Researcher: An arginine on one of the strands stands out at this site, which belongs to a Hymenobacter protein containing an EFTu/EF1A translation elongation factor C-terminal domain. The target sequence is: MKNSETKRLELDFTCSLPEVRLRPGLRTSVWAEDAPEYCTPCEFQQVAGSSAPVRVKVVVLDPDDRITERYVHATFYFGHPGRIVGYGQLVALVGEED

The starting design, a helical minibinder, is: QISANHKKLMIEIFELWEELFDAWWDKYKSGYGDKEIYNQIRKALREVTKLLVKGDKASEKELKKAIKKAEKALEKYEKSQ

This is the structural model for those sequences.
């Protein structure tokens, strides 16, 4: 129950803003391309690699369970109104035990 | 046309988003402690995040309502510290 309100997403991420330092602890909002009204807070946890696309693991707040396995391969956007930080394709939902 | 008041409210929403995010992350790390406070933080955070994405399409009424909810949730959180 407790961690059912967050999801761990693994994505192939491309940063769109050169001034943004992609690193663990980066906080922003995320939304699926087809559902921008359901954007949610997230925090980058792992960043692996140095050239785009970069494999990232991101913790997102998803209490309504809107991000499901059907979004694998879908595009997600990251950022704030009027300022897209980047985008990525979902590789997997990472379980807490796996 | 976006009014000066709308812009001021959006700035306030972003500042509250940062505070709510920090509070949510604290409760997530600590195992959610007081469930009532956690739920109020979570709900307020979701609302302000939606309004940040809506941007200019968010009404001033929506912004003011979310600000009040966020302030109440943060007040409870700070009292619980």

How do they meet?

Modeller: That arginine, R27, forms a salt bridge with the binder's D22. Binder helix 1 lays aromatic side chains across the target's strands, while helix 2 reaches its loops. The structures are computer models, and every effect on binding is a prediction from them rather than a measurement.

Researcher: Edits refer to binder positions. What does F to M at position 21, in helix 1, do?

Modeller: The modelled interaction gets stronger. F21 lay against the target's R27, P41, C42 and E43, whereas M21 meets C39, T40 and P41. The pose shifts, bringing binder W17 to target S29 and binder W24 to T40 and P63, although helix 2 loses some contacts. Flexible methionine may let helix 1 settle where a rigid ring cannot. The edit is kept.

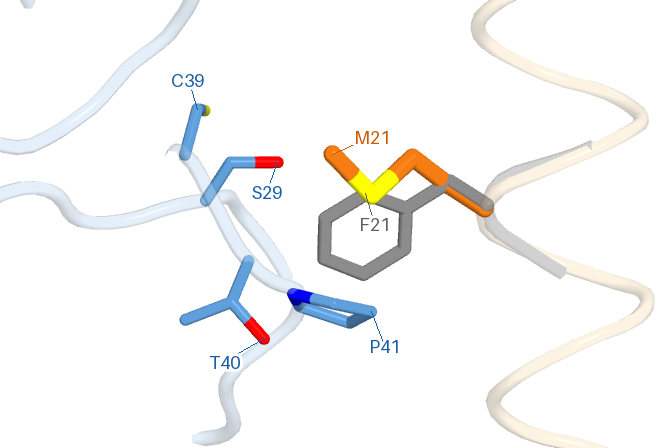
F to M at position 21 near target S29, C39, T40 and P41, with the old binder laid onto the new pose, the old side chain gray, the new orange and target residues blue. The close-ups each come from a single predicted structure, whose polar contacts are dashed; the text follows the consensus of the predictions, so the two can differ.

Researcher: What about W to H at position 17, W to Y at position 25 and Y to W at position 28, all in helix 1?

Modeller: Together they weaken the modelled interaction. H17 keeps target H80 but loses S29 and P81. Y25 hydrogen-bonds to target E43 but gives up P41, C42 and L61, and W28 trades L61 for V59. Lost nonpolar coverage may be the cost, but no single edit can be blamed.

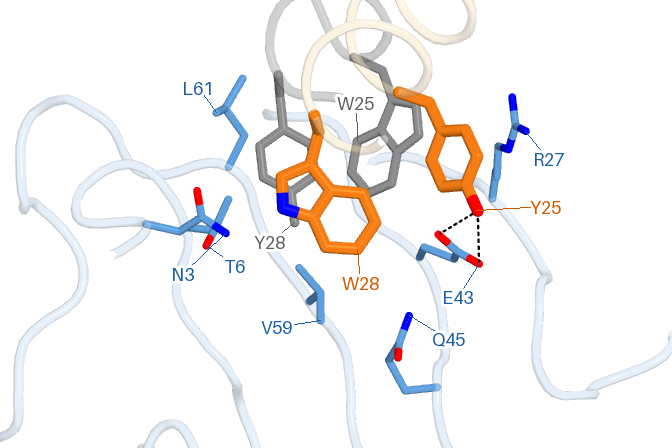
W to Y at position 25 and Y to W at position 28, with target T6, R27, E43, V59 and L61.

Researcher: And D to N at position 26, in helix 1, with L to H at position 45, in helix 2?

Modeller: This pair makes the modelled interaction stronger. Position 26 has no lasting target contact either way, and H45 only grazes target C39, which L45 did not. Binder Y32 and Y38 pick up target E5, but these small changes don't clearly explain the gain. Both edits carry forward.

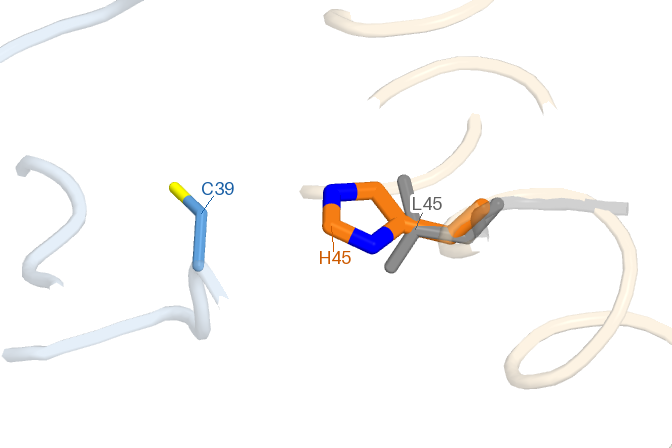
L to H at position 45, with target C39.

Researcher: What does W to Y at position 25 do alone?

Modeller: The modelled interaction is weaker than in the best design so far. W25 spans the target's R27, P41, C42, E43 and L61. The smaller tyrosine adds a hydrogen bond to E43 but lets go of C42 and L61, apparently a poor trade in this setting.

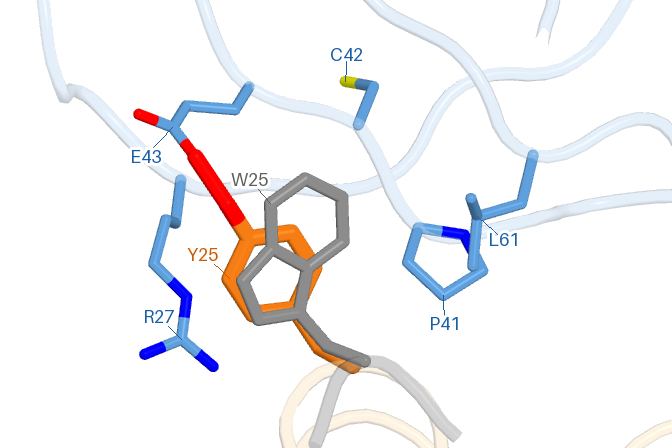
W to Y at position 25, with target R27, P41, C42, E43 and L61.

Researcher: Suppose W to Y at position 25 comes with I to V at position 37, in helix 2?

Modeller: That variant also has a weaker modelled interaction. Y25 makes the same trade, and neither residue at 37 steadily touches the target, so the lost coverage probably still dominates.

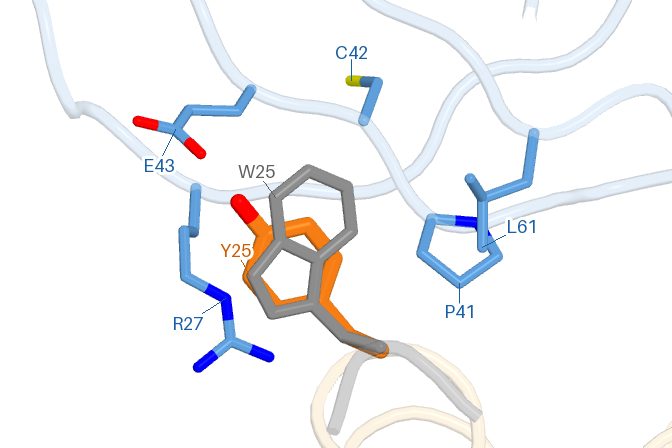
W to Y at position 25, with target R27, P41, C42, E43 and L61.

Researcher: How does R to K at position 42, in helix 2, fare?

Modeller: The modelled interaction is about unchanged. Lysine stays against target P63 and moves the salt bridge from D64 to E5. Either positive side chain can evidently find an acidic partner. R42 stays.

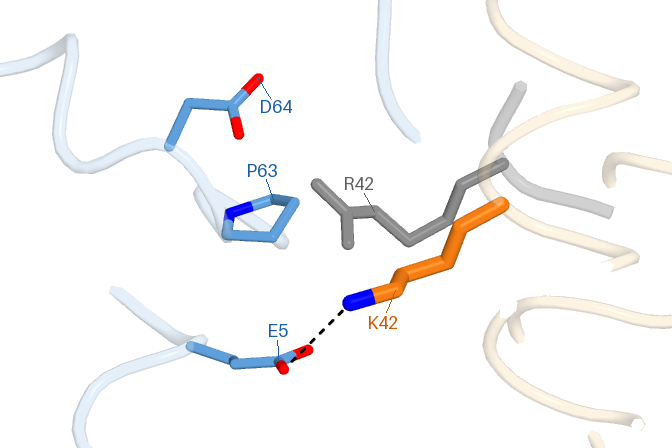
R to K at position 42, with target E5, P63 and D64.

Researcher: Take W to Q at position 25, Y to R at position 32, in the binder's loop, and R to H at position 42.

Modeller: The modelled interaction becomes far weaker, with no reliable placement of the binder. The edits remove the broad ring of W25, the ring of Y32 that lay against target N3 and E5, and the charge paired with target D64. Their shares cannot be separated.

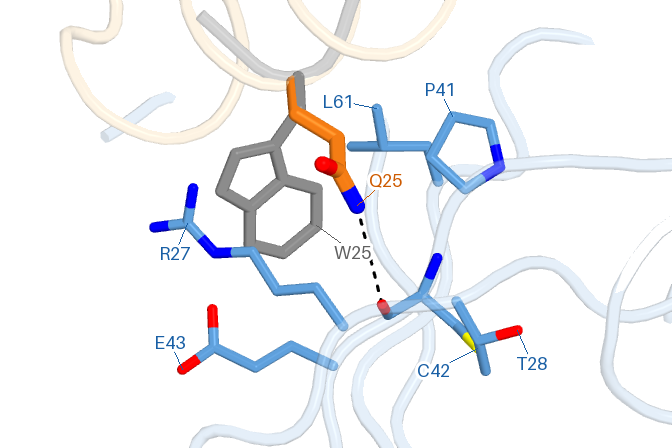
W to Q at position 25, with target R27, T28, P41, C42, E43 and L61.

Researcher: What about V to I at position 53, in helix 2?

Modeller: It leaves the modelled interaction much the same. Isoleucine keeps target P36 and also reaches E37, but an extra methyl probably offers little beside an acidic residue. Valine remains.

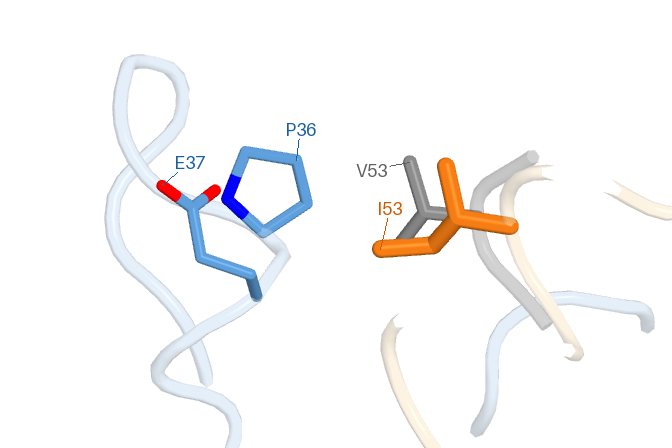
V to I at position 53, with target P36 and E37.

Researcher: And G to L at position 31, in the loop?

Modeller: The modelled interaction weakens. Neither residue holds a target contact, but neighbouring Y32 loses target E5. Glycine allows backbone angles that leucine resists, so it may help shape this loop.

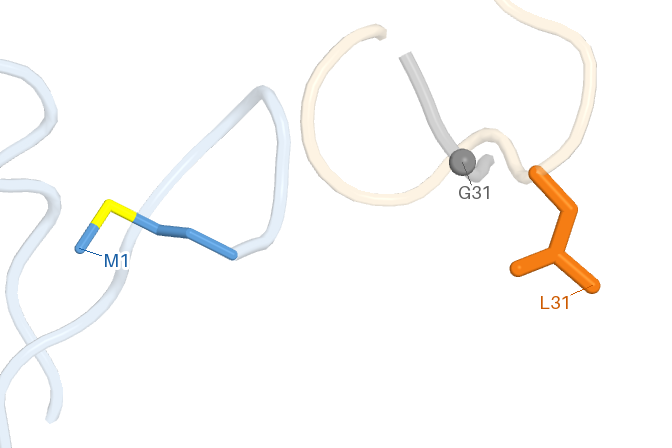
G to L at position 31, with target M1.

Researcher: What comes of W to E at position 25 with Y to N at position 32?

Modeller: A much weaker modelled interaction, and the binder's position becomes uncertain. The rings that covered the target's strands and its N3 and E5 are both gone. Glutamate might also repel target E43, though neither edit is isolated.

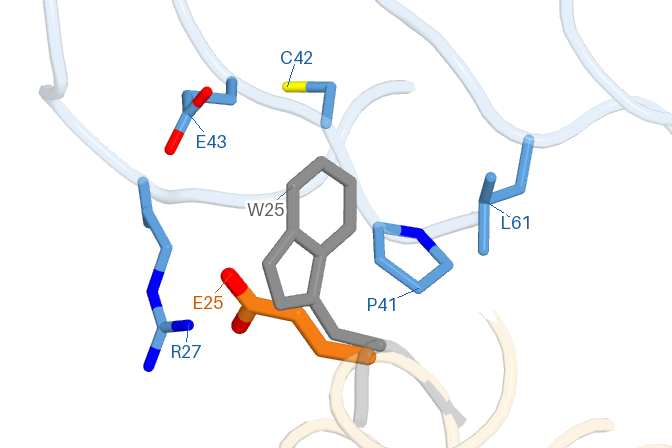
W to E at position 25, laid onto the earlier design's pose, with target R27, P41, C42, E43 and L61.

Researcher: How about W to Y at position 25, Y to W at position 28, and K to H at position 43, in helix 2?

Modeller: The modelled interaction gets far stronger. Y28 touched only target T6 and L61. W28 hydrogen-bonds to T6 and spreads over P41, C42, V59, V60 and L61, including the surface that position 25 vacates. Y25 keeps R27 and P41 and hydrogen-bonds to E43, which also gains a salt bridge from binder K29. Position 43 of the binder has no steady contact before or after.

Since Y25 alone was a loss, I infer that the rings complement each other, with the larger one better placed at 28. The earlier variant with this pair also carried H17, and H43 may contribute here. All three edits enter the best design so far.

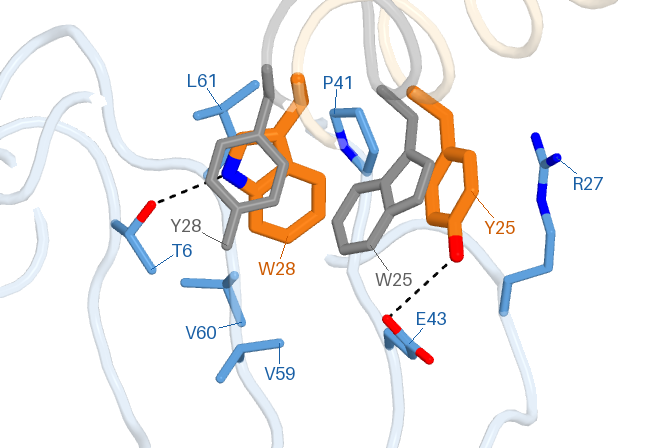
Y to W at position 28 and W to Y at position 25, with target T6, R27, P41, E43, V59, V60 and L61.

Researcher: On that background, what does W to H at position 17 do?

Modeller: It makes the modelled interaction far weaker. The smaller ring retains target H80 but loses S29 and P81. Farther along, binder W28 loses P41 and its hydrogen bond to T6, suggesting that W17 helps seat the helix in this design.

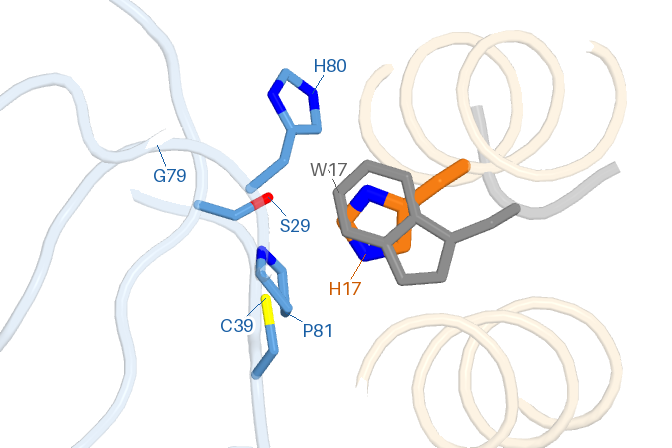
W to H at position 17, with target S29, C39, G79, H80 and P81.

Researcher: Consider G to D at position 31 with two helix 2 edits, Y to H at position 38 and H to N at position 45.

Modeller: The modelled interaction comes out weaker. Binder Y38 hydrogen-bonded to target E5, which the shorter histidine misses. D31 makes no steady contact, and N45 brushes target C39 as H45 did. The lost bond or the lost glycine could be responsible.

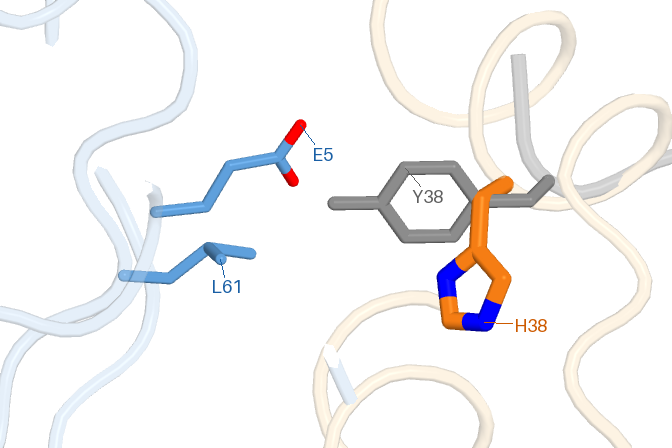
Y to H at position 38, with target E5 and L61.

Researcher: What about Y to A at position 32?

Modeller: That weakens the modelled interaction. Tyrosine rested against target K2, and alanine seems too short to reach anything.

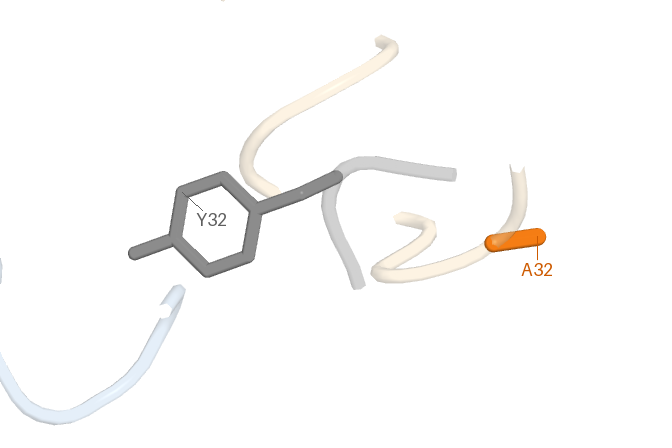
Y to A at position 32, with the old binder laid onto the new pose and no target residue close enough to draw.

Researcher: And E to D at position 18, in helix 1, with R to K at position 42?

Modeller: The modelled interaction holds about level. Neither acid at 18 engages the target. K42 keeps target P63 but loses the salt bridge to D64, perhaps tolerable because binder R46 also pairs with it. Neither edit is kept.

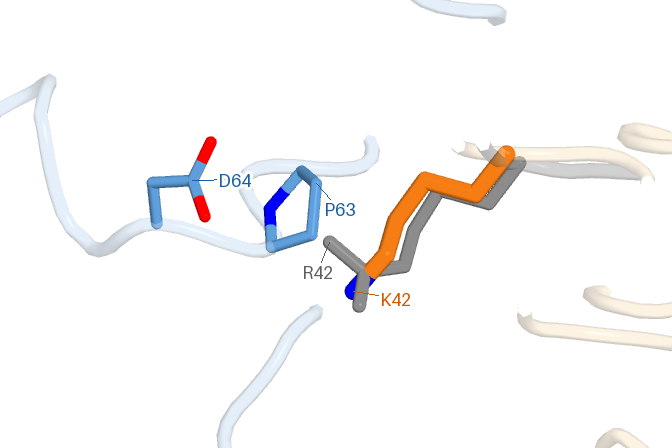
R to K at position 42, with target P63 and D64.

Researcher: What of F to G at position 14, W to H at position 17 and E to D at position 18, all in helix 1?

Modeller: There is little change in the modelled interaction. F14 lay against target H80, which G14 and D18 only skim. H17 again loses S29 and P81, and W28 loses P41 and its bond to T6. The contacts don't explain why this costs so much less than H17 alone, but W17 is evidently not essential in every context. The best design so far stands.

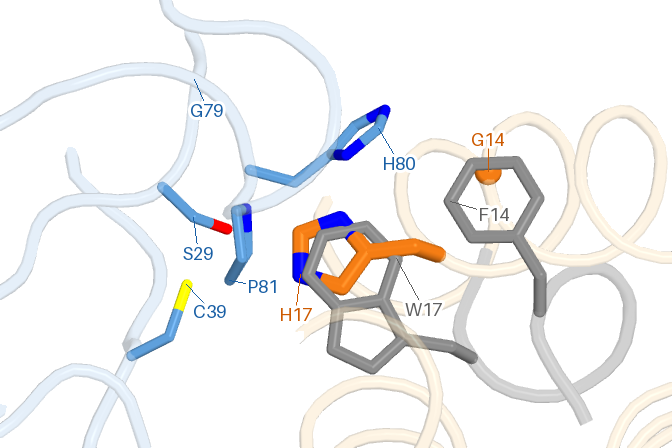
W to H at position 17 and F to G at position 14, with target S29, C39, G79, H80 and P81.

Researcher: And W to H at position 17 with K to E at position 27, also in helix 1?

Modeller: Here the modelled interaction is weaker. H17 and W28 show the same losses, while binder position 27 stays clear of the target. The penalty for H17 appears to depend on its accompanying edits.

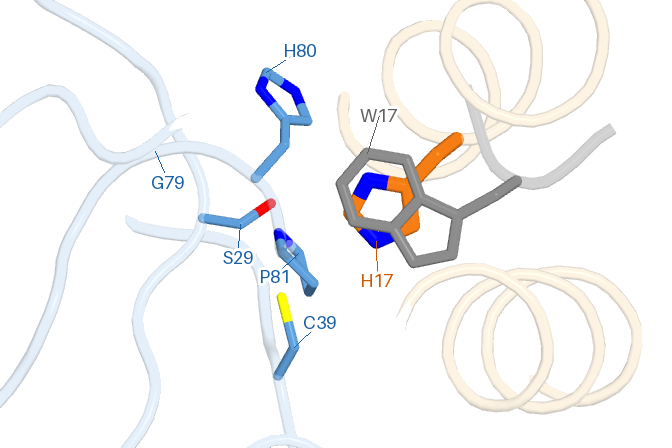
W to H at position 17, with target S29, C39, G79, H80 and P81.

Researcher: What happens with D to N at position 22, R to L at position 42 and R to L at position 46?

Modeller: The modelled interaction gets far weaker, and no dependable binding arrangement emerges. D22 in helix 1 paired with target R27. Both helix 2 arginines paired with target D64, and R46 also hydrogen-bonded to the backbone of E37. Neutral replacements cannot form those salt bridges, a likely cause, though which matters most is unresolved.

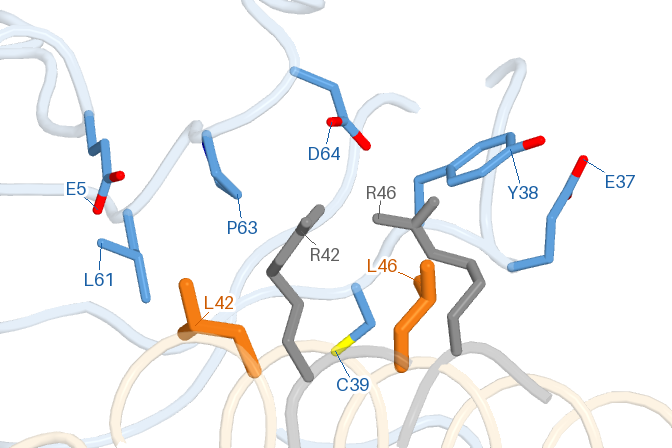
R to L at positions 42 and 46, with target E5, E37, Y38, C39, L61, P63 and D64.

Researcher: How about F to Y at position 14, N to E at position 26 and T to R at position 49, in helix 2?

Modeller: The result is a far weaker modelled interaction. Y14 only brushes target H80 and P81, where F14 sat against H80. Yet E26 forms a salt bridge with target R27, which N26 merely grazed. R49 keeps threonine's contact with target E37, adds Y38 and C39, and hydrogen-bonds to the C39 backbone. These contacts don't account for the drop.

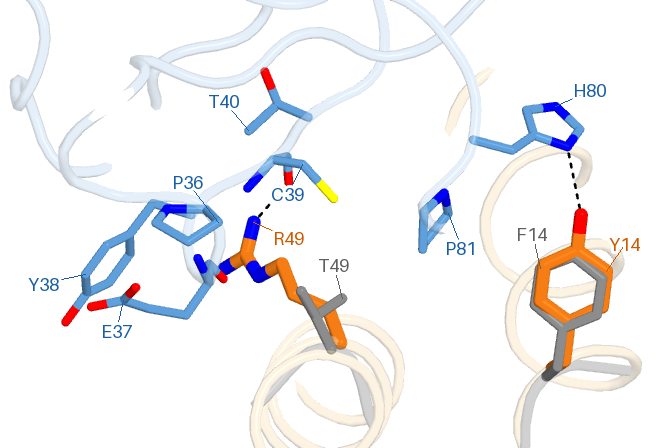
T to R at position 49 and F to Y at position 14, with target P36, E37, Y38, C39, T40, H80 and P81.

Researcher: Which design is best overall?

Modeller: The one that adds M21, Y25, N26, W28, H43 and H45 to the start. Its modelled interaction is far stronger, and its interface is predicted with confidence. Its sequence is: QISANHKKLMIEIFELWEELMDAWYNKWKSGYGDKEIYNQIRHAHREVTKLLVKGDKASEKELKKAIKKAEKALEKYEKSQ

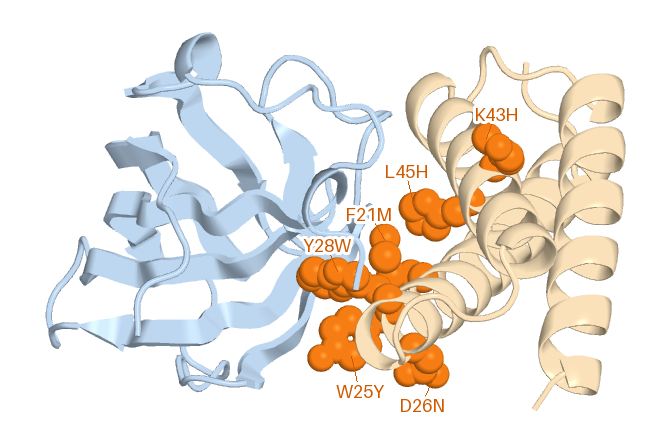
The final complex, with the target pale blue, the binder pale orange and side chains that differ from the start as orange spheres.

Researcher: So what does this target want from a binder?

Modeller: The predictions favor a helix that covers the nonpolar patch around target P41, V59 and L61, with flexible M21, broad W24 and W28, and Y25 beside them bonding to target E43. Rings at binder positions 17, 32 and 38 reach outward to target H80 and P81, K2, and E5 respectively. Complementary charges surround the patch: binder D22 for target R27, K29 for E43, and R42 and R46 for D64, with lysine tolerated at 42.

They argue against Y25 without W28, shrinking W17 or Y32 alone, replacing the loop's G31, and stripping several rings or charges at once. Extra contacts do not by themselves ensure a stronger modelled interaction.